A binder for this site on a bacterial nucleotidyltransferase domain-containing protein faces mixed chemistry. Helices present aromatic and aliphatic side chains, with acidic and basic residues close by, so nonpolar surface has to be covered without leaving charges buried and unpaired.

Target sequence: MDKRTILNIAQKYINIVSEKYIIEKAFLFGSFAKRKEKKHSDIDIAIVLMNISDFFKVQLDLMKLRRRVDLRIEPHLFSIEDFNETNPLASKIMKTGVELKIKSTTAQQSA

Starting minibinder, 68 residues: NPSPYRYAITGMFEDDDGYAYAEIRVENEQGDAAYFWYYVNELDRSKYRVEIEQDEEGRIVSVTLVRQ

Predicted complex (target, then binder):
């Protein structure tokens, strides 16, 4: 699958998520960003939300929403408090990931 | 009563740059499962325990790994 197709899949997913949640930032990262072969599903998408009152519910919702786009999507949920330079994974994502566009929307966040 | 959630480390992986992370599976009583990933220093699950924090309504407010 070429990079343009993966990016389009990721952007479509984020557009759908943004209808339900207020996304602060989102990134495509992992094997696509580095052009590496891998064994697992490989559309890794970081999703940073401002407030998360129920991590299980939100992550479960994010996993269910990939059914509307592509089951190879692996959503990685972060709170804004955890998405900073002191988190090595977040730091790596900010340096090497592809930032996705966040649509302005009337999203109703129920976290 | 015990937490209605079941949880465990279900995998440990190395990213392309050699950084290690763990996969945590959290499952409710209905069998729905959500996955979380946490950065670790070693690819040895015996060094870590999963801890979850819940509010008074039972909502999970954090999922973390504690190093032993």
């Amino acid at each position: 699958m070429d990079k343009r197709t993966i990016l389009n899949i990721a952007q479509k997913y984020i557009n759908i998520v943004s209808e339900k949640y207020i996304i602060e930032k989102a990134f495509l990262f992992g094997s696509f960003a580095k052009r590496k072969e891998k064994k697992h599903s490989d559309i890794d998408i970081a999703i940073v939300l401002m407030n998360i009152s129920d991590f299980f519910k939100v992550q479960l919702d994010l996993m269910k929403l990939r059914r509307r786009v592509d089951l190879r999507i692996e959503p990685h949920l972060f709170s804004i408090e955890d998405f900073n330079e002191t988190n090595p994974l977040a730091s790596k994502i900010m340096k090497t990931g592809v930032e996705l566009k966040i649509k302005s929307t009337t999203a109703q966040q129920s976290a | 009563n015990p937490s209605p959630y079941r949880y465990a480390i279900t995998g440990m992986f190395e990213d392309d740059d050699g950084y290690a992370y763990a996969e945590i599976r959290v499952e409710n009583e209905q069998g729905d499962a959500a996955y979380f990933w946490y950065y670790v220093n070693e690819l040895d699950r015996s060094k870590y325990r999963v801890e979850i924090e819940q509010d008074e309504e039972g909502r999970i407010v954090s999922v973390t790994l504690v190093r032993q």

All structures and binding changes here come from computational prediction, not from experiment.

Initially, binder Tyr5, Val26, Asn28, Ala34 and Ile60 gather around target Phe56. The binder's third strand runs past target Leu60, Gln59, Met63, His76 and Pro88, while binder Asp15 and Asp17 pair with target Lys92. Each step makes substitutions in the running best, which changes only where stated.

## Step 1: positions 15 and 60

p.Asp15Ser + p.Ile60Arg is predicted to impair binding severely, and no reliable pose emerges. Serine gives up a salt bridge to target Lys92. Arginine puts a charge where isoleucine lay against target Phe56 and made a backbone hydrogen bond to target Phe55. Either could be responsible.

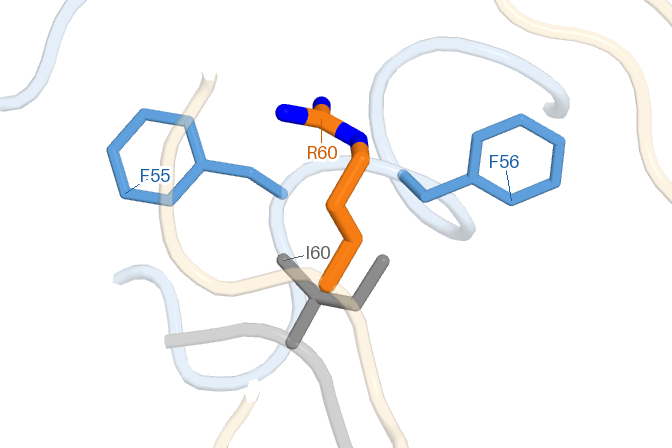
p.Ile60Arg beside target Phe55 and Phe56, with the old side chain gray, the new one orange and target residues blue. These views use one predicted model apiece and draw its polar contacts as dashes; the description keeps to bonds found in a majority of the models.

## Step 2: positions 32, 37 and 60

With p.Asp32Tyr + p.Trp37Leu + p.Ile60Asn, predicted affinity falls sharply. The original residues rest on target Leu60, His76 and Phe56, respectively, but the variant cannot be placed with confidence. Reduced nonpolar surface at binder positions 37 and 60 is a plausible cause.

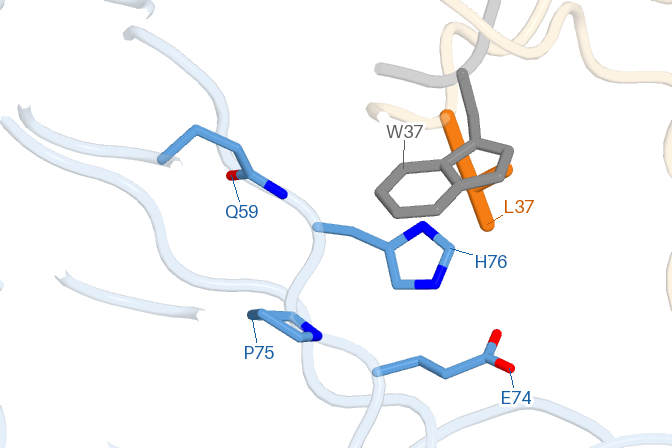
p.Trp37Leu overlaid on the earlier pose, with target Gln59, Glu74, Pro75 and His76.

## Step 3: positions 39 and 59

The predicted effect of p.Tyr39Phe + p.Arg59Pro is negative. These positions still meet target Pro88 and Asp54, respectively, so the contacts do not explain it. Losing a hydroxyl, removing a positive charge beside an aspartate or stiffening the loop might matter.

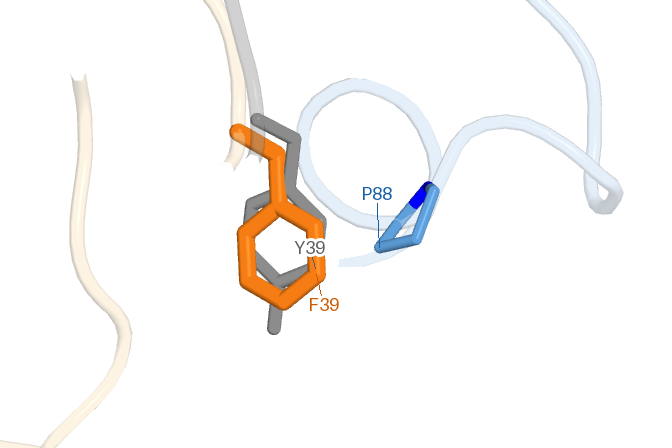
p.Tyr39Phe next to target Pro88.

## Step 4: positions 1 and 32

p.Asn1Gly + p.Asp32Glu is predicted to improve binding and becomes the running best. Binder Glu32 keeps the contact with target Leu60 and adds a salt bridge to target Lys64, presumably through the reach of its extra methylene. Binder position 1 has no lasting contact either way, making the bridge the likelier explanation, though it is not tested alone.

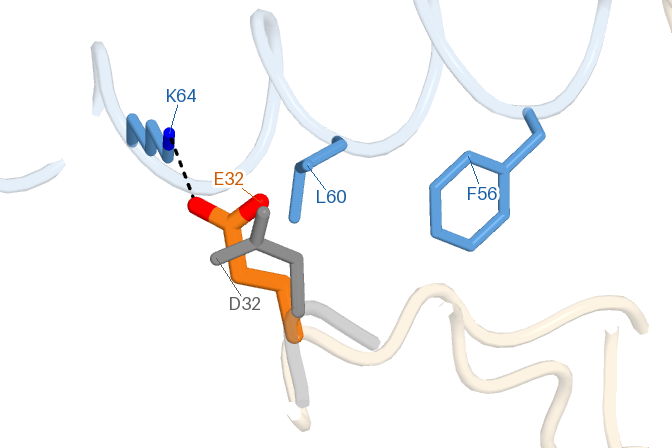
p.Asp32Glu with target Phe56, Leu60 and Lys64.

## Step 5: positions 26 and 32

After p.Val26Asn + p.Glu32Asp, the modelled interaction gets much weaker and its geometry becomes uncertain. Aspartate shortens the side chain that reached target Lys64, yet the starting design docks with it. That casts suspicion on the polar amide replacing valine against target Phe56.

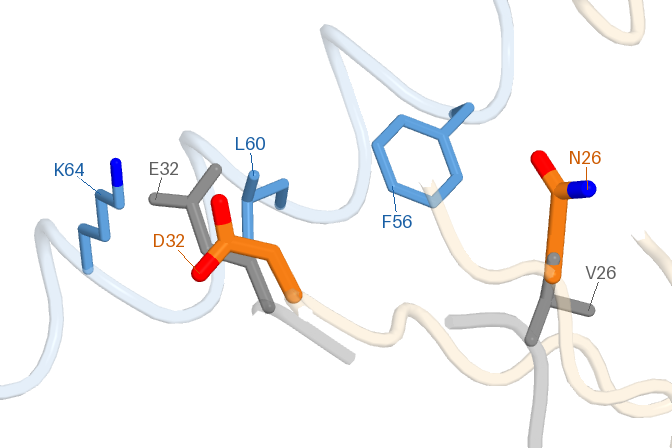
p.Val26Asn + p.Glu32Asp near target Phe56, Leu60 and Lys64.

## Step 6: positions 16, 23, 24 and 52

Predicted affinity rises with p.Asp16Tyr + p.Glu23Gln + p.Ile24Val + p.Ile52Leu, and all four are carried forward. Where binder Asp16 only grazed target Ser31 and Ala33, the larger tyrosine lies against target Ser31 and Lys36. Binder Trp37 also gains a hydrogen bond to target Glu74. The other substituted residues make no stable target contact but may act through the fold.

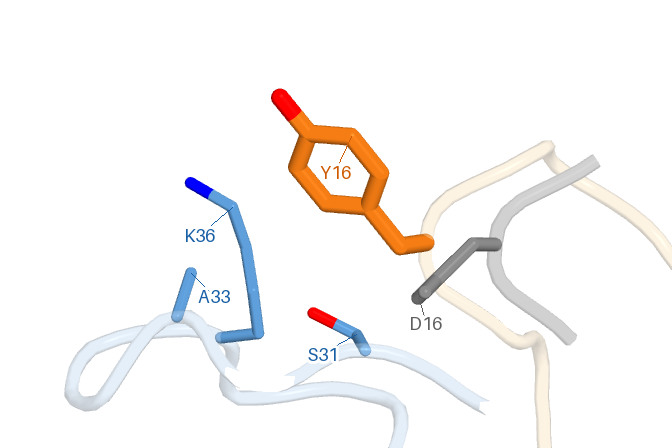
p.Asp16Tyr with target Ser31, Ala33 and Lys36.

## Step 7: positions 13 and 36

For p.Phe13Met + p.Phe36Leu, predicted affinity is far lower. Binder Leu36 keeps target Phe55 but loses target Gln59, and binder Met13 merely brushes target Glu37. The binder shifts, and its Tyr16 leaves target Lys36. Leucine may be too small to fill the space of the ring at position 36.

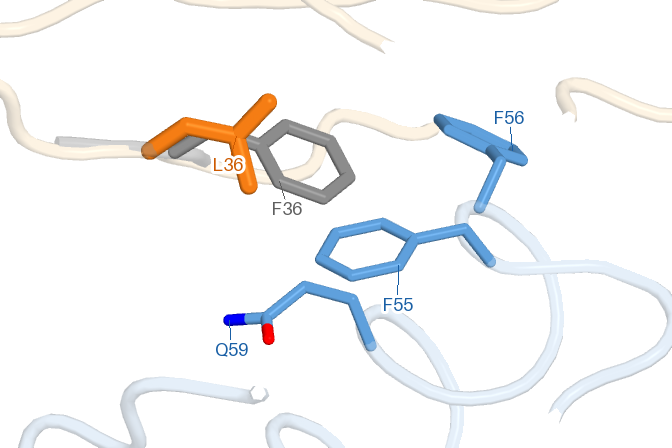
p.Phe36Leu beside target Phe55, Phe56 and Gln59.

## Step 8: positions 28, 36, 59 and 60

p.Asn28Val + p.Phe36Met + p.Arg59Ser + p.Ile60Asn has a strongly negative predicted effect. The binder moves and gains contacts, including those of its Val28 with target Lys57 and Leu60. However, binder Met36 loses target Gln59, binder Ser59 leaves target Asp54, and binder Asn60 disengages, backbone hydrogen bond included. The new contacts apparently cannot replace the old ones.

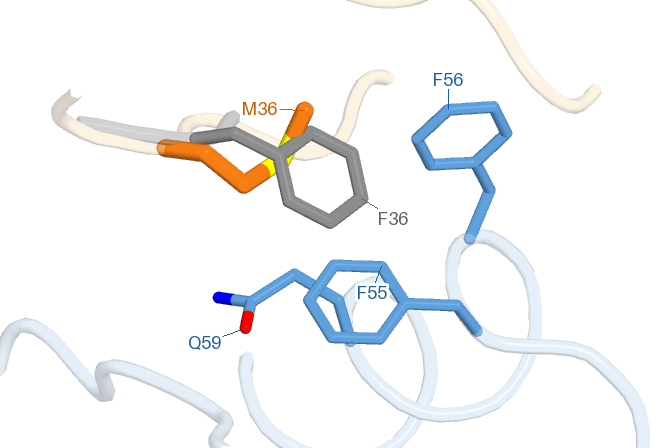
p.Phe36Met with target Phe55, Phe56 and Gln59.

## Step 9: positions 14 and 32

Predicted affinity falls steeply with p.Glu14Leu + p.Glu32Pro, leaving no dependable pose. Binder Glu14 has no steady partner to lose. Proline, however, cannot pair with target Lys64 and lacks a backbone amide hydrogen, so it may also disturb the third strand.

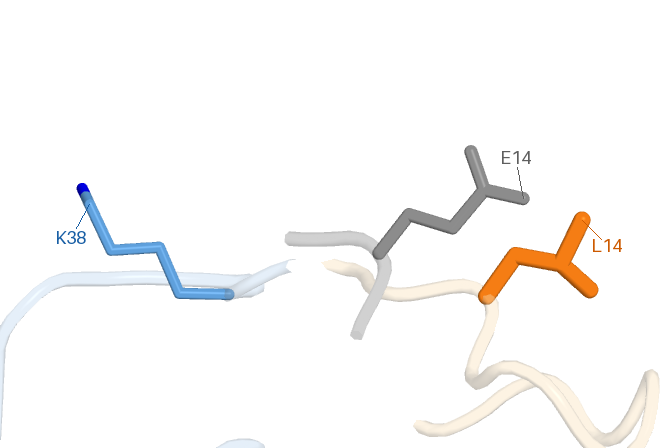
p.Glu14Leu near target Lys38.

## Step 10: positions 16, 27 and 33

p.Tyr16Ser + p.Glu27Lys + p.Ala33Asp makes the modelled interaction much weaker, with the docking unresolved. Serine removes the ring lying on target Ser31 and Lys36, and lysine reverses a charge near target Phe56. Aspartate brings a carboxylate to the edge of target Phe56, Leu60 and Met63, probably a poor match for that nonpolar patch.

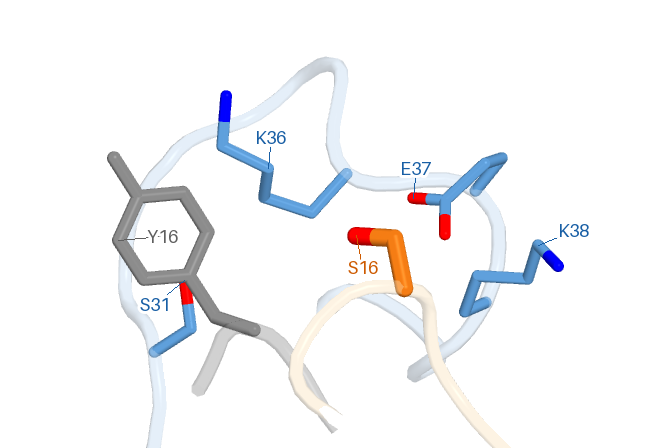
p.Tyr16Ser overlaid on the earlier pose, with target Ser31, Lys36, Glu37 and Lys38.

## Step 11: positions 27, 35 and 37

p.Glu27Met + p.Tyr35Gln + p.Trp37Leu is predicted to impair binding. Binder Met27 stays marginal, and binder Gln35 preserves both the backbone hydrogen bond to target Gln59 and the contact with target Met63. Binder Leu37 keeps target His76 but, lacking the indole and its NH, loses target Glu74. That may be the main cost, although binder Tyr39 also loses target Leu89 and Lys92.

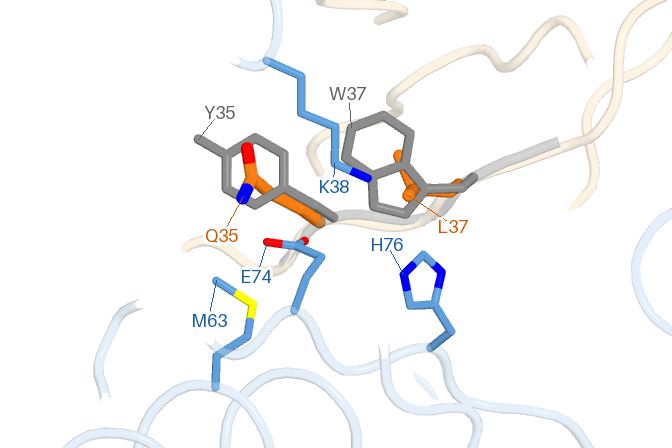
p.Tyr35Gln + p.Trp37Leu with target Lys38, Met63, Glu74 and His76.

## Step 12: positions 14, 33 and 61

With p.Glu14Val + p.Ala33Gly + p.Val61Phe, predicted affinity is much lower and no convincing pose remains. The original residues touch the target lightly at most, so lost contacts explain little. Glycine might loosen its strand, or phenylalanine might crowd target Ser53 and Phe55.

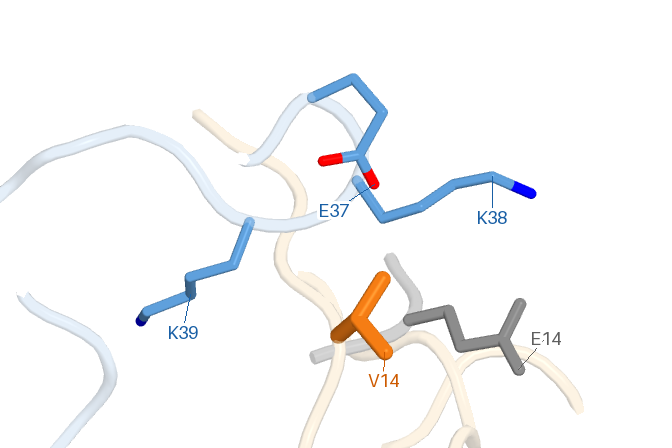
p.Glu14Val overlaid on the earlier pose, near target Glu37, Lys38 and Lys39.

## Step 13: positions 5, 14, 59 and 61

The modelled interaction gets weaker with p.Tyr5Ser + p.Glu14Ala + p.Arg59His + p.Val61Leu. Among these positions only 5 changes its contacts, as serine fails to reach target Phe56, and uncovering that ring is a reasonable explanation. Elsewhere, binder Ile60 gains target Asp54, while binder Tyr39 loses target Lys92.

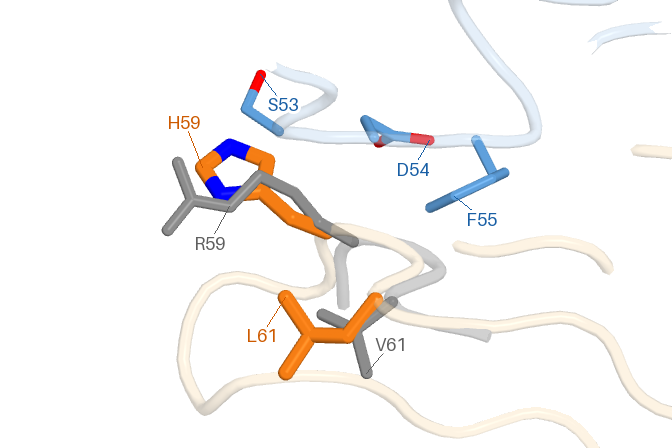
p.Arg59His + p.Val61Leu beside target Ser53, Asp54 and Phe55.

## Step 14: positions 13, 15 and 59

p.Phe13Leu + p.Asp15Asn + p.Arg59His leaves predicted affinity essentially unchanged and is not kept. Binder His59 still meets target Asp54. Binder Asn15 loses the salt bridge to target Lys92, and binder Trp37 and Tyr39 shed some packing. This bridge seems dispensable, perhaps because binder Asp17 pairs with the same lysine.

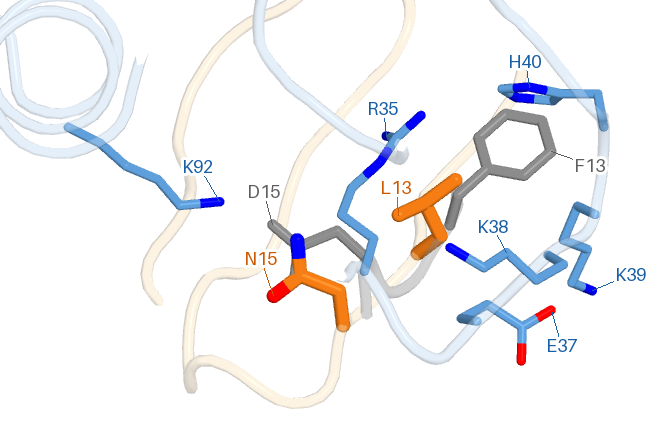
p.Phe13Leu + p.Asp15Asn with target residues including Arg35, Lys39, His40 and Lys92.

## Step 15: positions 16, 17, 19 and 36

The predicted effect of p.Tyr16Trp + p.Asp17Pro + p.Tyr19Glu + p.Phe36Leu is strongly negative, and the binder finds no clear placement. The aspartate and tyrosine that engage target Lys92 from binder positions 17 and 19 are gone, as is the ring against target Phe55 and Gln59. Their contributions cannot be separated.

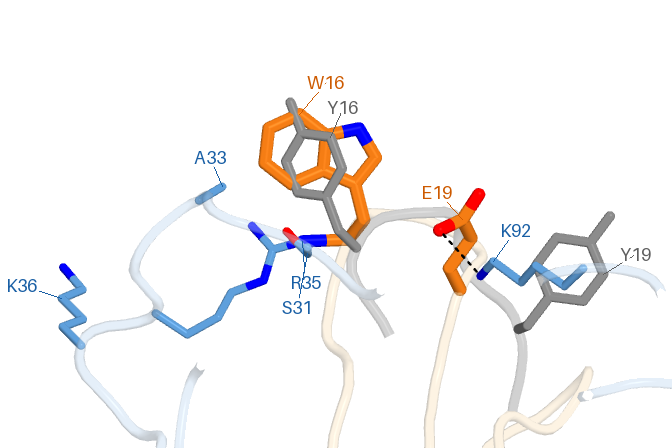
p.Tyr16Trp + p.Tyr19Glu with target Ser31, Ala33, Arg35, Lys36 and Lys92.

## Step 16: positions 32, 36 and 39

p.Glu32Asn + p.Phe36Tyr + p.Tyr39Gln is predicted to impair binding greatly. With no trustworthy pose, only the old contacts offer clues. Asparagine cannot form the salt bridge to target Lys64, tyrosine adds a hydroxyl near target Phe55, and glutamine replaces a ring spanning target Pro88, Leu89 and Lys92.

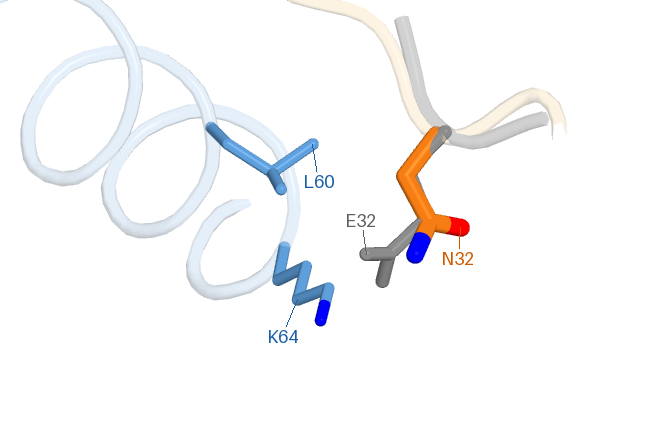
p.Glu32Asn overlaid on the earlier pose, with target Leu60 and Lys64.

## Step 17: positions 16, 19 and 29

With p.Tyr16Asp + p.Tyr19Phe + p.Glu29Pro, predicted affinity is higher, giving a new running best. Binder Phe19 extends from target Lys92 onto Pro88 and Leu89, a nonpolar surface that may prefer a ring without a hydroxyl, while binder Tyr39 relinquishes target Leu89 and Lys92. Binder Asp16 trades target Ser31 and Lys36 for the oppositely charged Arg35, and binder Arg59 gains target Ser53. Binder Pro29 has no steady contact but might stiffen its loop.

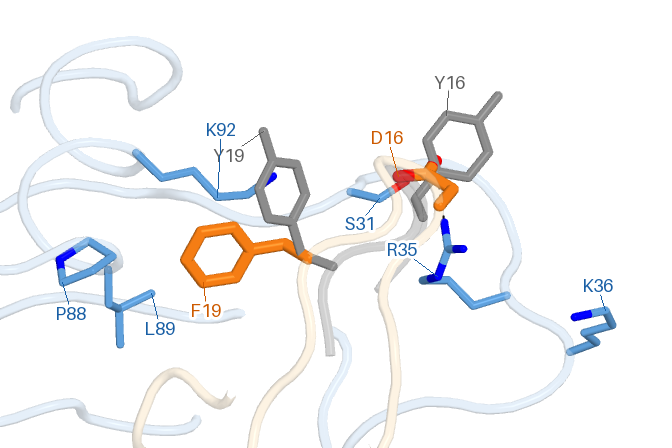
p.Tyr16Asp + p.Tyr19Phe with target Ser31, Arg35, Lys36, Pro88, Leu89 and Lys92.

## Step 18: positions 5, 16, 26 and 32

After p.Tyr5Ile + p.Asp16Glu + p.Val26Tyr + p.Glu32Asp, predicted affinity falls a long way and the pose is indeterminate. Two side chains on target Phe56 change size, and the acids facing target Arg35 and Lys64 change length. Charge is conserved, which suggests a problem of shape and reach.

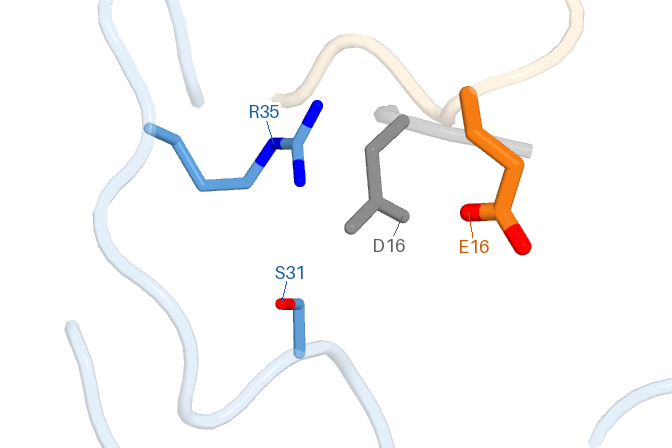
p.Asp16Glu overlaid on the earlier pose, near target Ser31 and Arg35.

## Step 19: positions 13, 16, 36 and 39

p.Phe13Leu + p.Asp16Glu + p.Phe36Met + p.Tyr39Thr makes the modelled interaction far weaker, without a reliable arrangement. The binder loses the rings that lay on target Lys39, on Phe55 and Gln59, and on Pro88. Removing so much flat surface plausibly matters, though the longer acid beside target Arg35 may contribute.

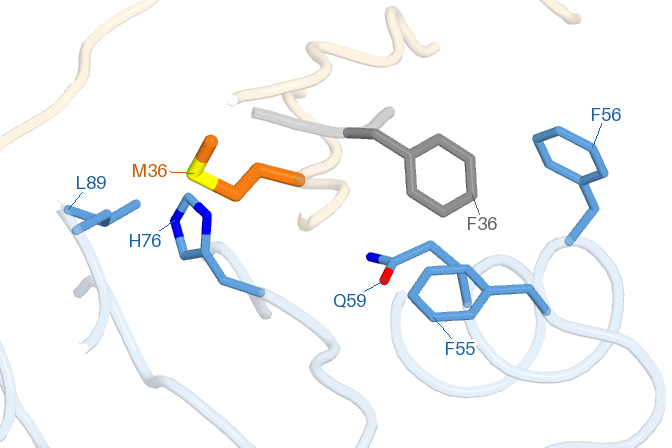
p.Phe36Met with target Phe55, Phe56, Gln59, His76 and Leu89.

## The resulting design

The overall best comes from step 17, with far higher predicted affinity than the start. It carries p.Asn1Gly + p.Tyr19Phe + p.Glu23Gln + p.Ile24Val + p.Glu29Pro + p.Asp32Glu + p.Ile52Leu, position 16 having returned to aspartate.

Final sequence: GPSPYRYAITGMFEDDDGFAYAQVRVENPQGEAAYFWYYVNELDRSKYRVELEQDEEGRIVSVTLVRQ

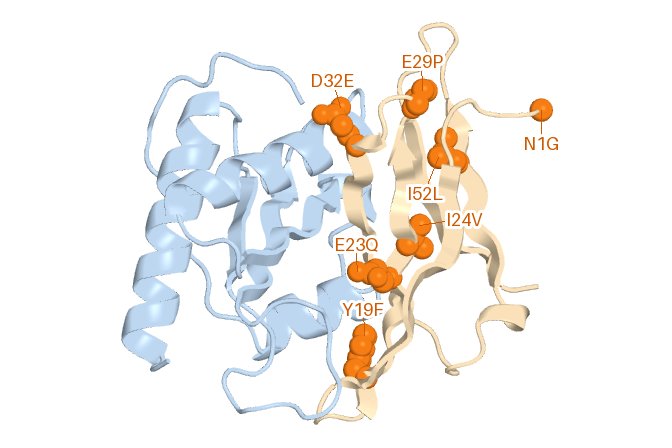
The whole final complex, with the target pale blue, the binder pale orange and side chains that differ from the start as orange spheres.

## What the target wants

Every step combines substitutions, so preferences at single positions are inferences. Above all, the predictions favor a close nonpolar fit around target Phe55 and Phe56, supplied by binder Phe36, Ile60, Val26 and Tyr5. Backbone hydrogen bonds from binder Ile60 to target Phe55 and from binder Tyr35 to target Gln59 accompany this packing.

Around that center, they favor a glutamate at binder position 32, long enough to reach target Lys64, and tryptophan at 37 against target Glu74 and His76. Binder Phe19 and Tyr39 provide aromatic cover near target Pro88. An acid facing target Lys92 is worth retaining, although binder Asp15 appears replaceable while Asp17 remains. Binder position 16 accommodates aspartate or tyrosine, depending on context.

The predictions disfavor polar or charged replacements for binder Ile60, polar or bulky ones for Val26, leucine for Trp37, and proline or glycine at third-strand positions 32 and 33, respectively. Binder Phe36 is best left alone: every variant with leucine, methionine or even tyrosine there has much lower predicted affinity.